The target is coatomer subunit zeta from Chytridiomycetes.

Target sequence: MARPQTTSLYTTKAVIILDNEGKRLLSKYYQSEYSTSKEQKAFEKSLFEKTKKTTSEIIMFDNQIVVYKNSIDVFIYVLGSADENELILNHVLISFYEALSLLLKGQVEKRVMMENFDLVALALDETVDGGIILESEPTLIASRVTKKSSEADMPLSEQTVAQVFQRAQEQLARSLLK

Starting binder: NDYEIEFDDWEGFDIEEADDEDFFYYYSVLKYLLYLASGERFKLLSDKNKKKTLSRIKRLEDIVKKLNAKRQQ

Predicted starting complex, target first:
């Protein structure tokens, strides 16, 4: 692989998905100046108002680069710092969108995304992790999501939920002992 | 970097107004959080975000139970 030239690997500050009324469907803030849910929702509202009448654009907003795409009744935003390369951010956006299109059989719209929220969230996790691009090939993203979804596809019962919760709580307890 | 997925905190959840689309949404969110909590990624979260994830799982389980009970009526 080519050696990077002393640039930050952290390209993405946030990925935000809003409906056509500006209401949050899903967002992840990896490196954010908005520390509370209230601040994040206020930012999302102003972002939607700025972008709601255009279908896709690259803009500077609140001292951040924002690339976004409107698909039917959802808006998908990828945010980076003001000095980030907007073409890299656009590539993240397009890779994620195309992976969603593959997973949702072309129906990238609110109802389908909400019904398959786990696939949407997993796809985001396969695209960006901690602000670092993990995968940029949509078919690979979709393939990894499908594999993980099938491995986790089990009926949710009170017993299953309780077992997962207990194991996770034990992990938290071990963490606190350090 | 320590982070977690952000979505509506369900402050406006109303059992009387909820429908099947709400059920599938909350159910799929719960599935994702259980996947996260059962995997290696959970170990890497801060204690704060581990607690937040567990709190969200409990809340979603309660919501899903209420919605499922409504659907049985």
């Amino acid at each position: 692989m080519a050696r990077p030239q002393t640039t930050s690997l952290y390209t993405t500050k946030a990925v935000i998905i809003l409906d056509n009324e500006g209401k949050r469907l899903l967002s992840k803030y990896y490196q954010s100046e908005y520390s509370t849910s209230k601040e994040q929702k206020a930012f999302e509202k102003s972002l939607f108002e700025k972008t709601k009448k255009t279908t896709s654009e690259i803009i500077m907003f609140d001292n951040q680069i924002v690339v976004y795409k409107n698909s039917i009744d959802v808006f998908i935003y990828v945010l980076g710092s003001a000095d980030e390369n907007e073409l890299i951010l656009n590539h993240v956006l397009i890779s994620f969108y195309e992976a969603l299109s593959l997973l949702l059989k072309g129906q990238v719209e609110k109802r389908v995304m909400m019904e398959n929220f786990d696939l949407v969230a997993l796809a985001l996790d396969e695209t960006v992790d901690g602000g670092i691009i993990l995968e940029s090939e949509p078919t690979l993203i979709a393939s990894r999501v499908t594999k993980k979804s099938s491995e986790a596809d089990m009926p949710l019962s009170e017993q299953t939920v309780a077992q997962v919760f207990q194991r996770a709580q034990e992990q938290l307890a071990r963490s606190l002992l350090k | 970097n320590d982070y977690e997925i952000e979505f509506d905190d369900w402050e406006g959840f109303d059992i009387e107004e909820a429908d099947d689309e709400d059920f599938f949404y909350y159910y799929s969110v719960l599935k994702y959080l259980l996947y996260l909590a059962s995997g290696e990624r959970f170990k890497l979260l801060s204690d704060k975000n581990k607690k937040k994830t567990l709190s969200r799982i409990k809340r979603l389980e309660d919501i899903v139970k209420k919605l499922n009970a409504k659907r049985q009526q």

All structures and binding outcomes here are computed predictions, not laboratory measurements.

Round 1. What does Y35→R do in the binder's first helix, where tyrosine rests against target L122, K148 and A152?

Result: It outperforms the start in silico and becomes the running best. In a shifted pose, arginine keeps target L122, hydrogen-bonds to the K148 backbone and forms a salt bridge with E151. These polar links may explain the gain.

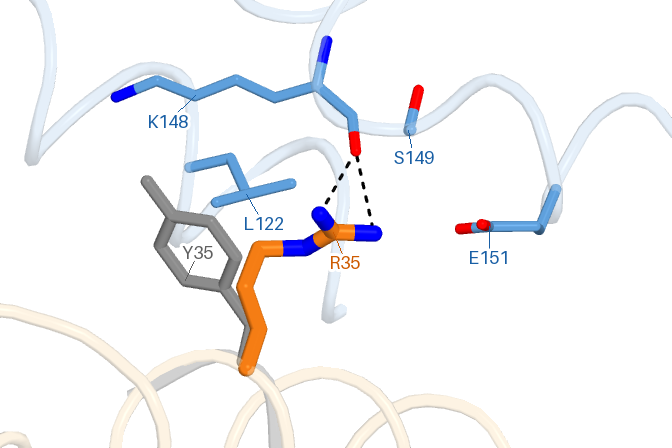
Y35→R beside target L122, K148 and E151, with the old side chain gray, the new orange and target residues blue. Each close-up shows one of several predicted models, with close polar atoms joined by dashes; a bond that most other predictions lack is treated as absent in the text.

Round 2. Binder L34 touches target V164, R167 and A168, while third-helix R71 grazes target L156. How does L34→I + R71→M fare?

Result: The pair underperforms the running best in silico. The binder shifts, isoleucine meets target L156, V161 and V164, and methionine finds no lasting partner. Isoleucine's branching may suit the helix less, but neither change is tested alone.

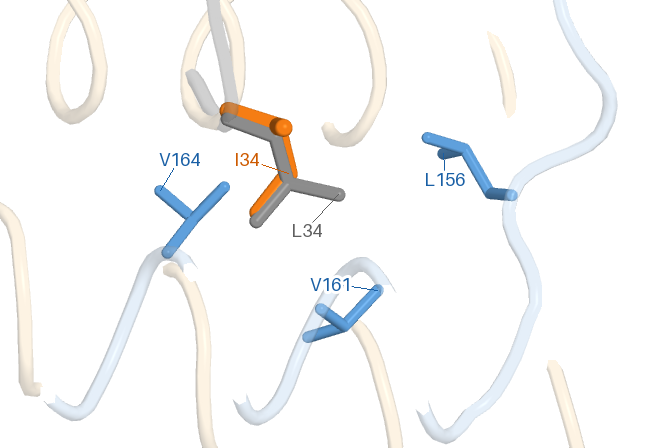
L34→I with target L156, V161 and V164.

Round 3. In the binder's third helix, E61 touches target A168 and hydrogen-bonds to Q169. What happens when E61→Q removes its charge?

Result: The design underperforms in silico. Glutamine lies against target V161 in a new pose, and binder Y3 loses its hydrogen bond to target G130. The rearrangement may matter more than the charge.

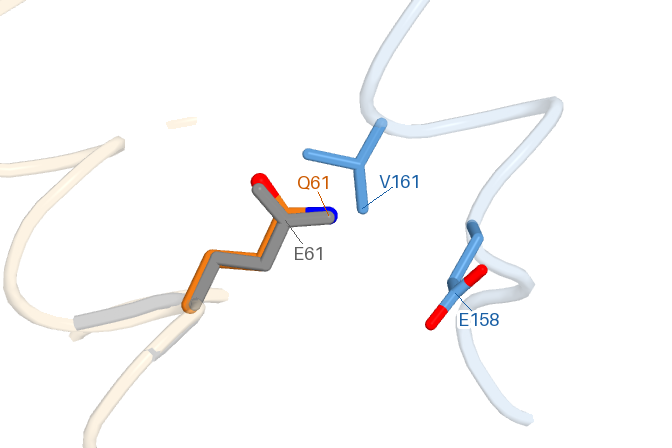
E61→Q near target E158 and V161.

Round 4. First-helix Y27 leans on target L156, V161 and V164. What comes of removing its hydroxyl with Y27→F?

Result: In silico, it underperforms. Phenylalanine retains both target valines but loses L156, suggesting that the hydroxyl helps position the ring.

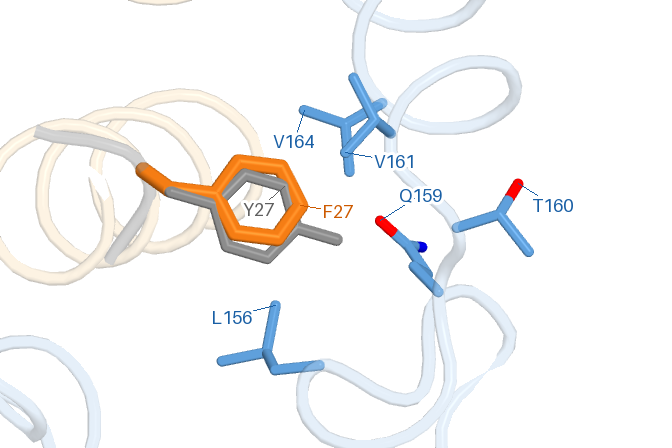
Y27→F among target L156, V161 and V164.

Round 5. Binder R35 engages target L122, K148 and E151, and third-helix L54 touches target L172 and S175. What about R35→Y + L54→Y?

Result: This combination underperforms in silico. Binder Y35 lacks the salt bridge, and Y54 only brushes target L172. Undoing the first round probably contributes, leaving the cost of Y54 uncertain.

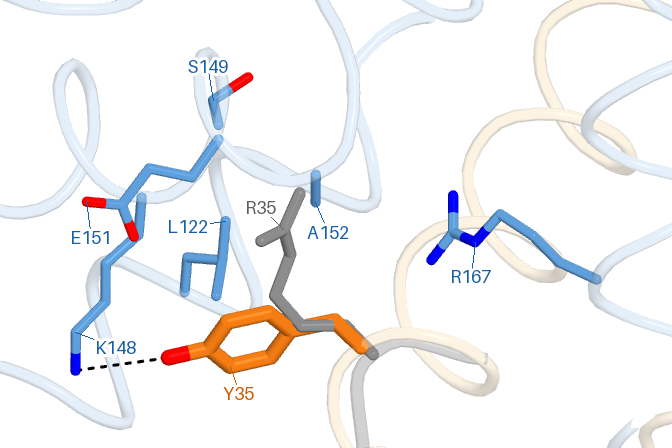
R35→Y beside target L122, K148, E151 and A152.

Round 6. In the binder's opening loop, E4 skims target S27 and K28 and W10 has no lasting contact, while first-helix Y25 sits on target M114 and F117. How does E4→V + W10→F + Y25→F compare?

Result: The trio outperforms the running best in silico and is carried forward. Contacts at these positions stay the same, but the pose moves, linking binder D8 to target K41 and binder S28 to target D118. Phenylalanine plausibly suits the target's nonpolar M114 and F117, though no single change can be credited.

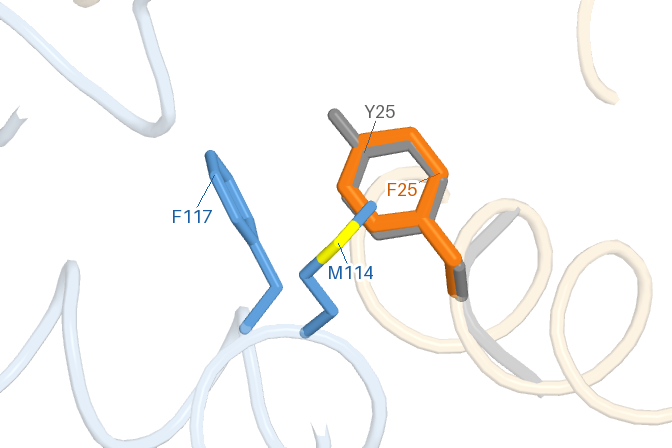
Y25→F against target M114 and F117.

Round 7. Binder Y27 now touches target L156, binder L34 meets target V161 and V164, and second-helix K43 meets target Q171. What follows from Y27→F + L34→P + K43→V?

Result: It underperforms by a wide margin in silico. The binder repositions, with phenylalanine on target V161 and V164, proline on target A168 and Q171, and the new valine disengaged. Proline cannot donate a backbone hydrogen bond and may distort the helix, although the other changes could also hurt.

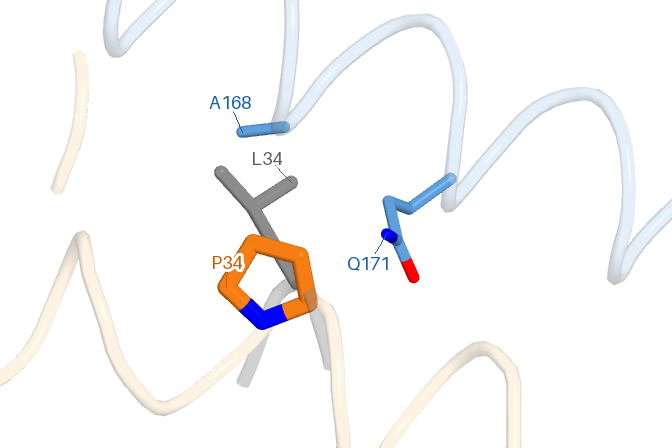
L34→P near target A168 and Q171.

Round 8. Binder E61 now rests on target V161. What does an aromatic ring, E61→F, do there?

Result: The design ties in silico and is not kept. Phenylalanine touches target E158 as well as V161, but a nonpolar ring probably gains little beside an acid.

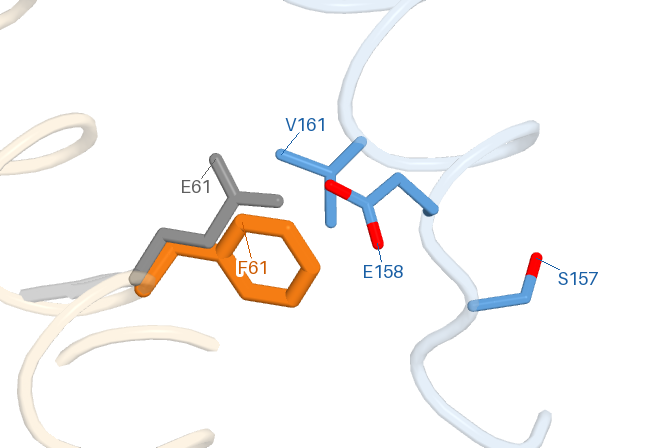
E61→F with target S157, E158 and V161.

Round 9. Binder loop residue D8 forms a salt bridge with target K41, and first-helix E21 touches target R111 near the negative E115. What is the effect of D8→P + E21→S?

Result: Together they outperform in silico, giving a new running best. Proline nestles against target R24, L25 and M114, while binder D9 takes over the salt bridge. Serine hydrogen-bonds to target E115. Both closer loop packing and relief of charge repulsion could contribute.

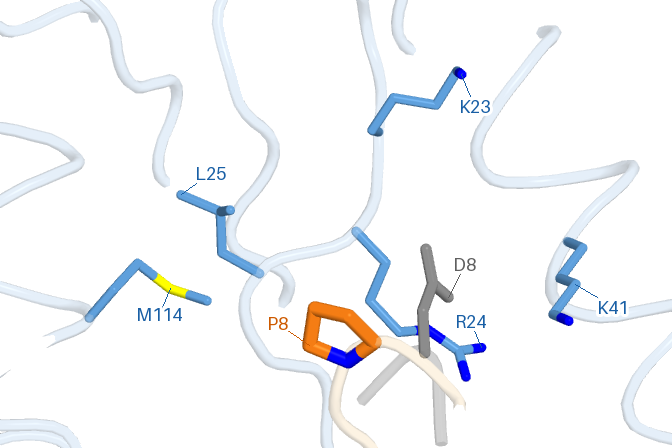
D8→P among target R24, L25, K41 and M114.

Round 10. Binder loop residue F7 touches target F117, while Q72, near the binder's end, has no stable partner. How does F7→Y + Q72→K perform?

Result: It comes out about level in silico and is set aside. Tyrosine keeps target F117 and lysine pairs with target E158, but the pose shifts and binder D9 loses its salt bridge, perhaps cancelling any gain.

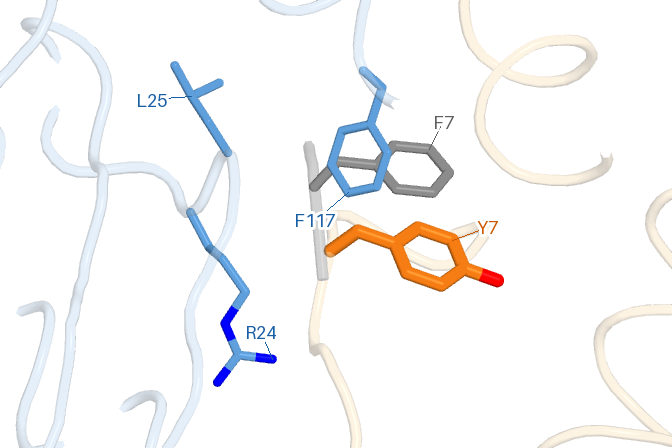
F7→Y beside target R24, L25 and F117.

Round 11. First-helix F24 contacts target E115, and binder E61 contacts target V161. Where does F24→K + E61→F lead?

Result: Little changes in silico, so the running best stands. Lysine touches target E115 without forming a salt bridge, and phenylalanine again adds target E158. Binder position 24 apparently need not be aromatic.

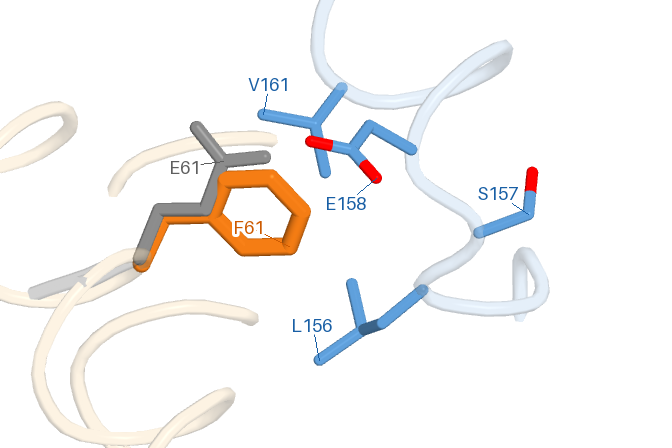
E61→F near target L156, E158 and V161.

Round 12. Binder P8 fits against target R24, L25 and M114, and second-helix F42 covers target A168 and Q171. What happens with P8→H + F42→D?

Result: The design underperforms heavily in silico. In an altered pose, histidine only grazes target R24 and L25, and aspartate holds no contact. Losing two nonpolar anchors is the likely cause, with each one's share unknown.

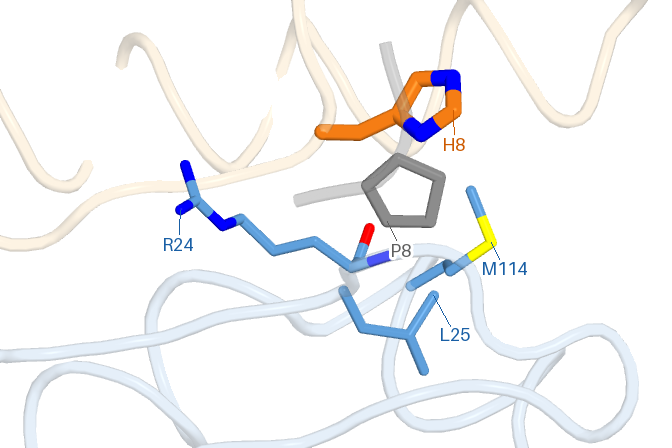
P8→H with target R24, L25 and M114.

Round 13. Binder loop residue E6 touches target R24 and pairs backbones with target S27, while binder F24 lies on target E115. What about E6→D + F24→L?

Result: In silico, this greatly underperforms. Those contacts all survive, aspartate adds a salt bridge to target R24, and binder I5 loses target F117. The contacts do not explain so large a drop.

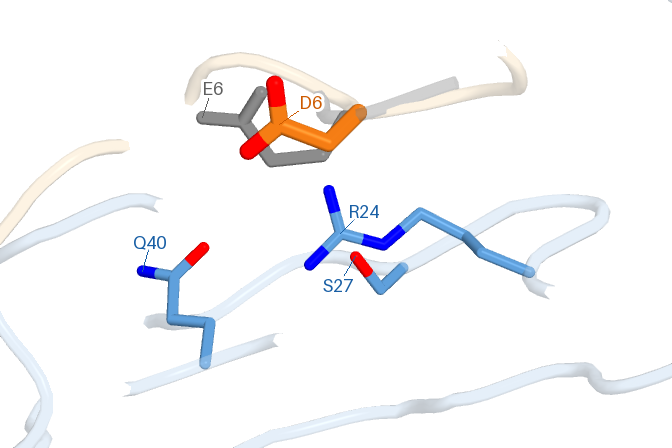
E6→D near target R24, S27 and Q40.

Round 14. Binder loop residue Y3 lies against target K28, Y30 and G130, hydrogen-bonding to D129 and the G130 backbone. Binder V29, in the first helix, and E61 touch target F117 and V161, respectively. How does Y3→S + V29→A + E61→F fare?

Result: It roughly matches the running best in silico and is not adopted. Serine keeps target K28 and Y30 but neither hydrogen bond, alanine still reaches target F117, and phenylalanine adds target E158. The tyrosine's bonds seem dispensable, unless the other changes compensate.

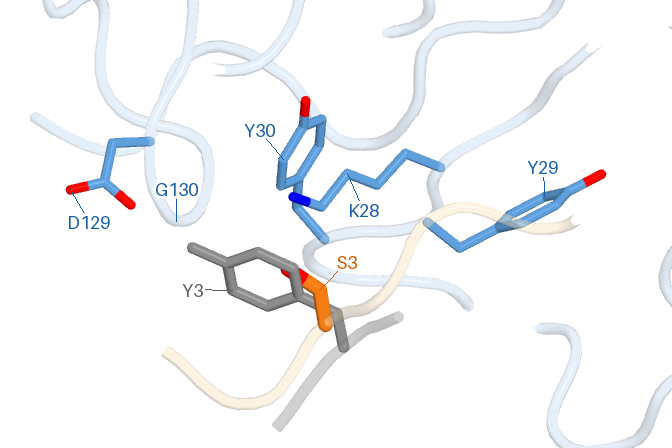
Y3→S beside target K28, Y30, D129 and G130.

Round 15. Binder Y3 has those same partners, with binder F24 on target E115 and binder E61 on target V161. What does Y3→S + F24→K + E61→F do?

Result: A near tie in silico leaves the running best in place. Serine again gives up both hydrogen bonds, lysine retains target E115, and phenylalanine meets target E158 and V161, suggesting that these positions have some latitude.

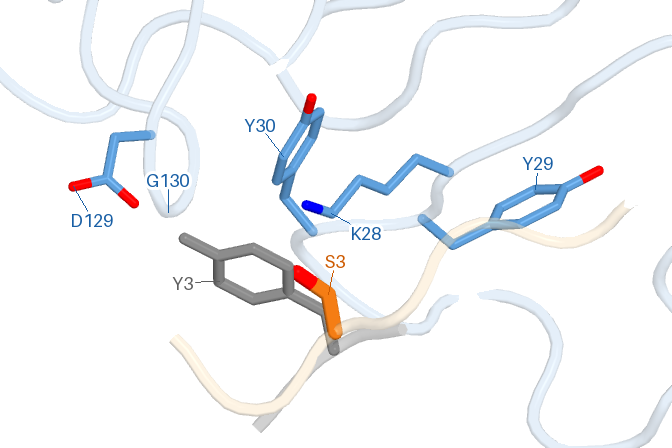
Y3→S with target K28, Y29, Y30, D129 and G130.

The overall best comes from round 9 and carries E4→V + D8→P + W10→F + E21→S + Y25→F + Y35→R. It far outperforms the start in silico, with a confidently predicted interface.

Final binder: NDYVIEFPDFEGFDIEEADDSDFFFYYSVLKYLLRLASGERFKLLSDKNKKKTLSRIKRLEDIVKKLNAKRQQ

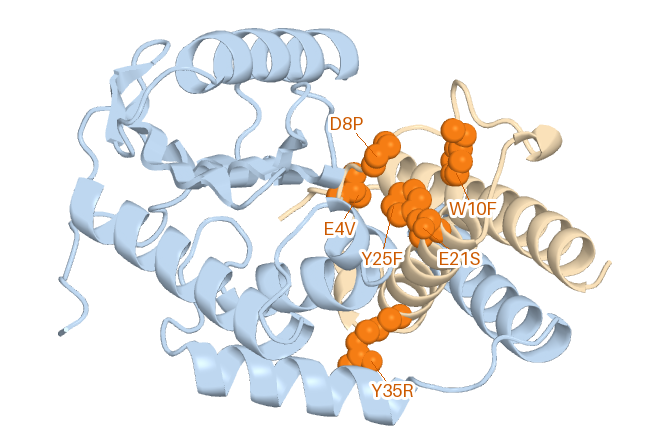
The final complex, with the target pale blue, the binder pale orange and side chains that differ from the start as orange spheres.

The predictions favor nonpolar binder side chains around target M114 and F117, supplied by I5, F7, P8, F25 and V29, with the loop backbone paired to target S27. Binder Y27, L30 and L34 cover the target's L156 to V164 stretch, while binder F42 and L54 meet the helix around target A168.

Polar groups are favored around these patches: serine at binder position 21 beside target E115, binder S28 and K31 at target D118, binder Y32 at target D125, and arginine at binder position 35 against the target's K148 backbone. That arginine is the only gain traced to a single change.

The predictions disfavor F27 and Q61 in the binder, each tested alone. Combined changes also argue against proline within the first helix, polar replacements for binder P8 and F42, and the seemingly mild E6→D + F24→L.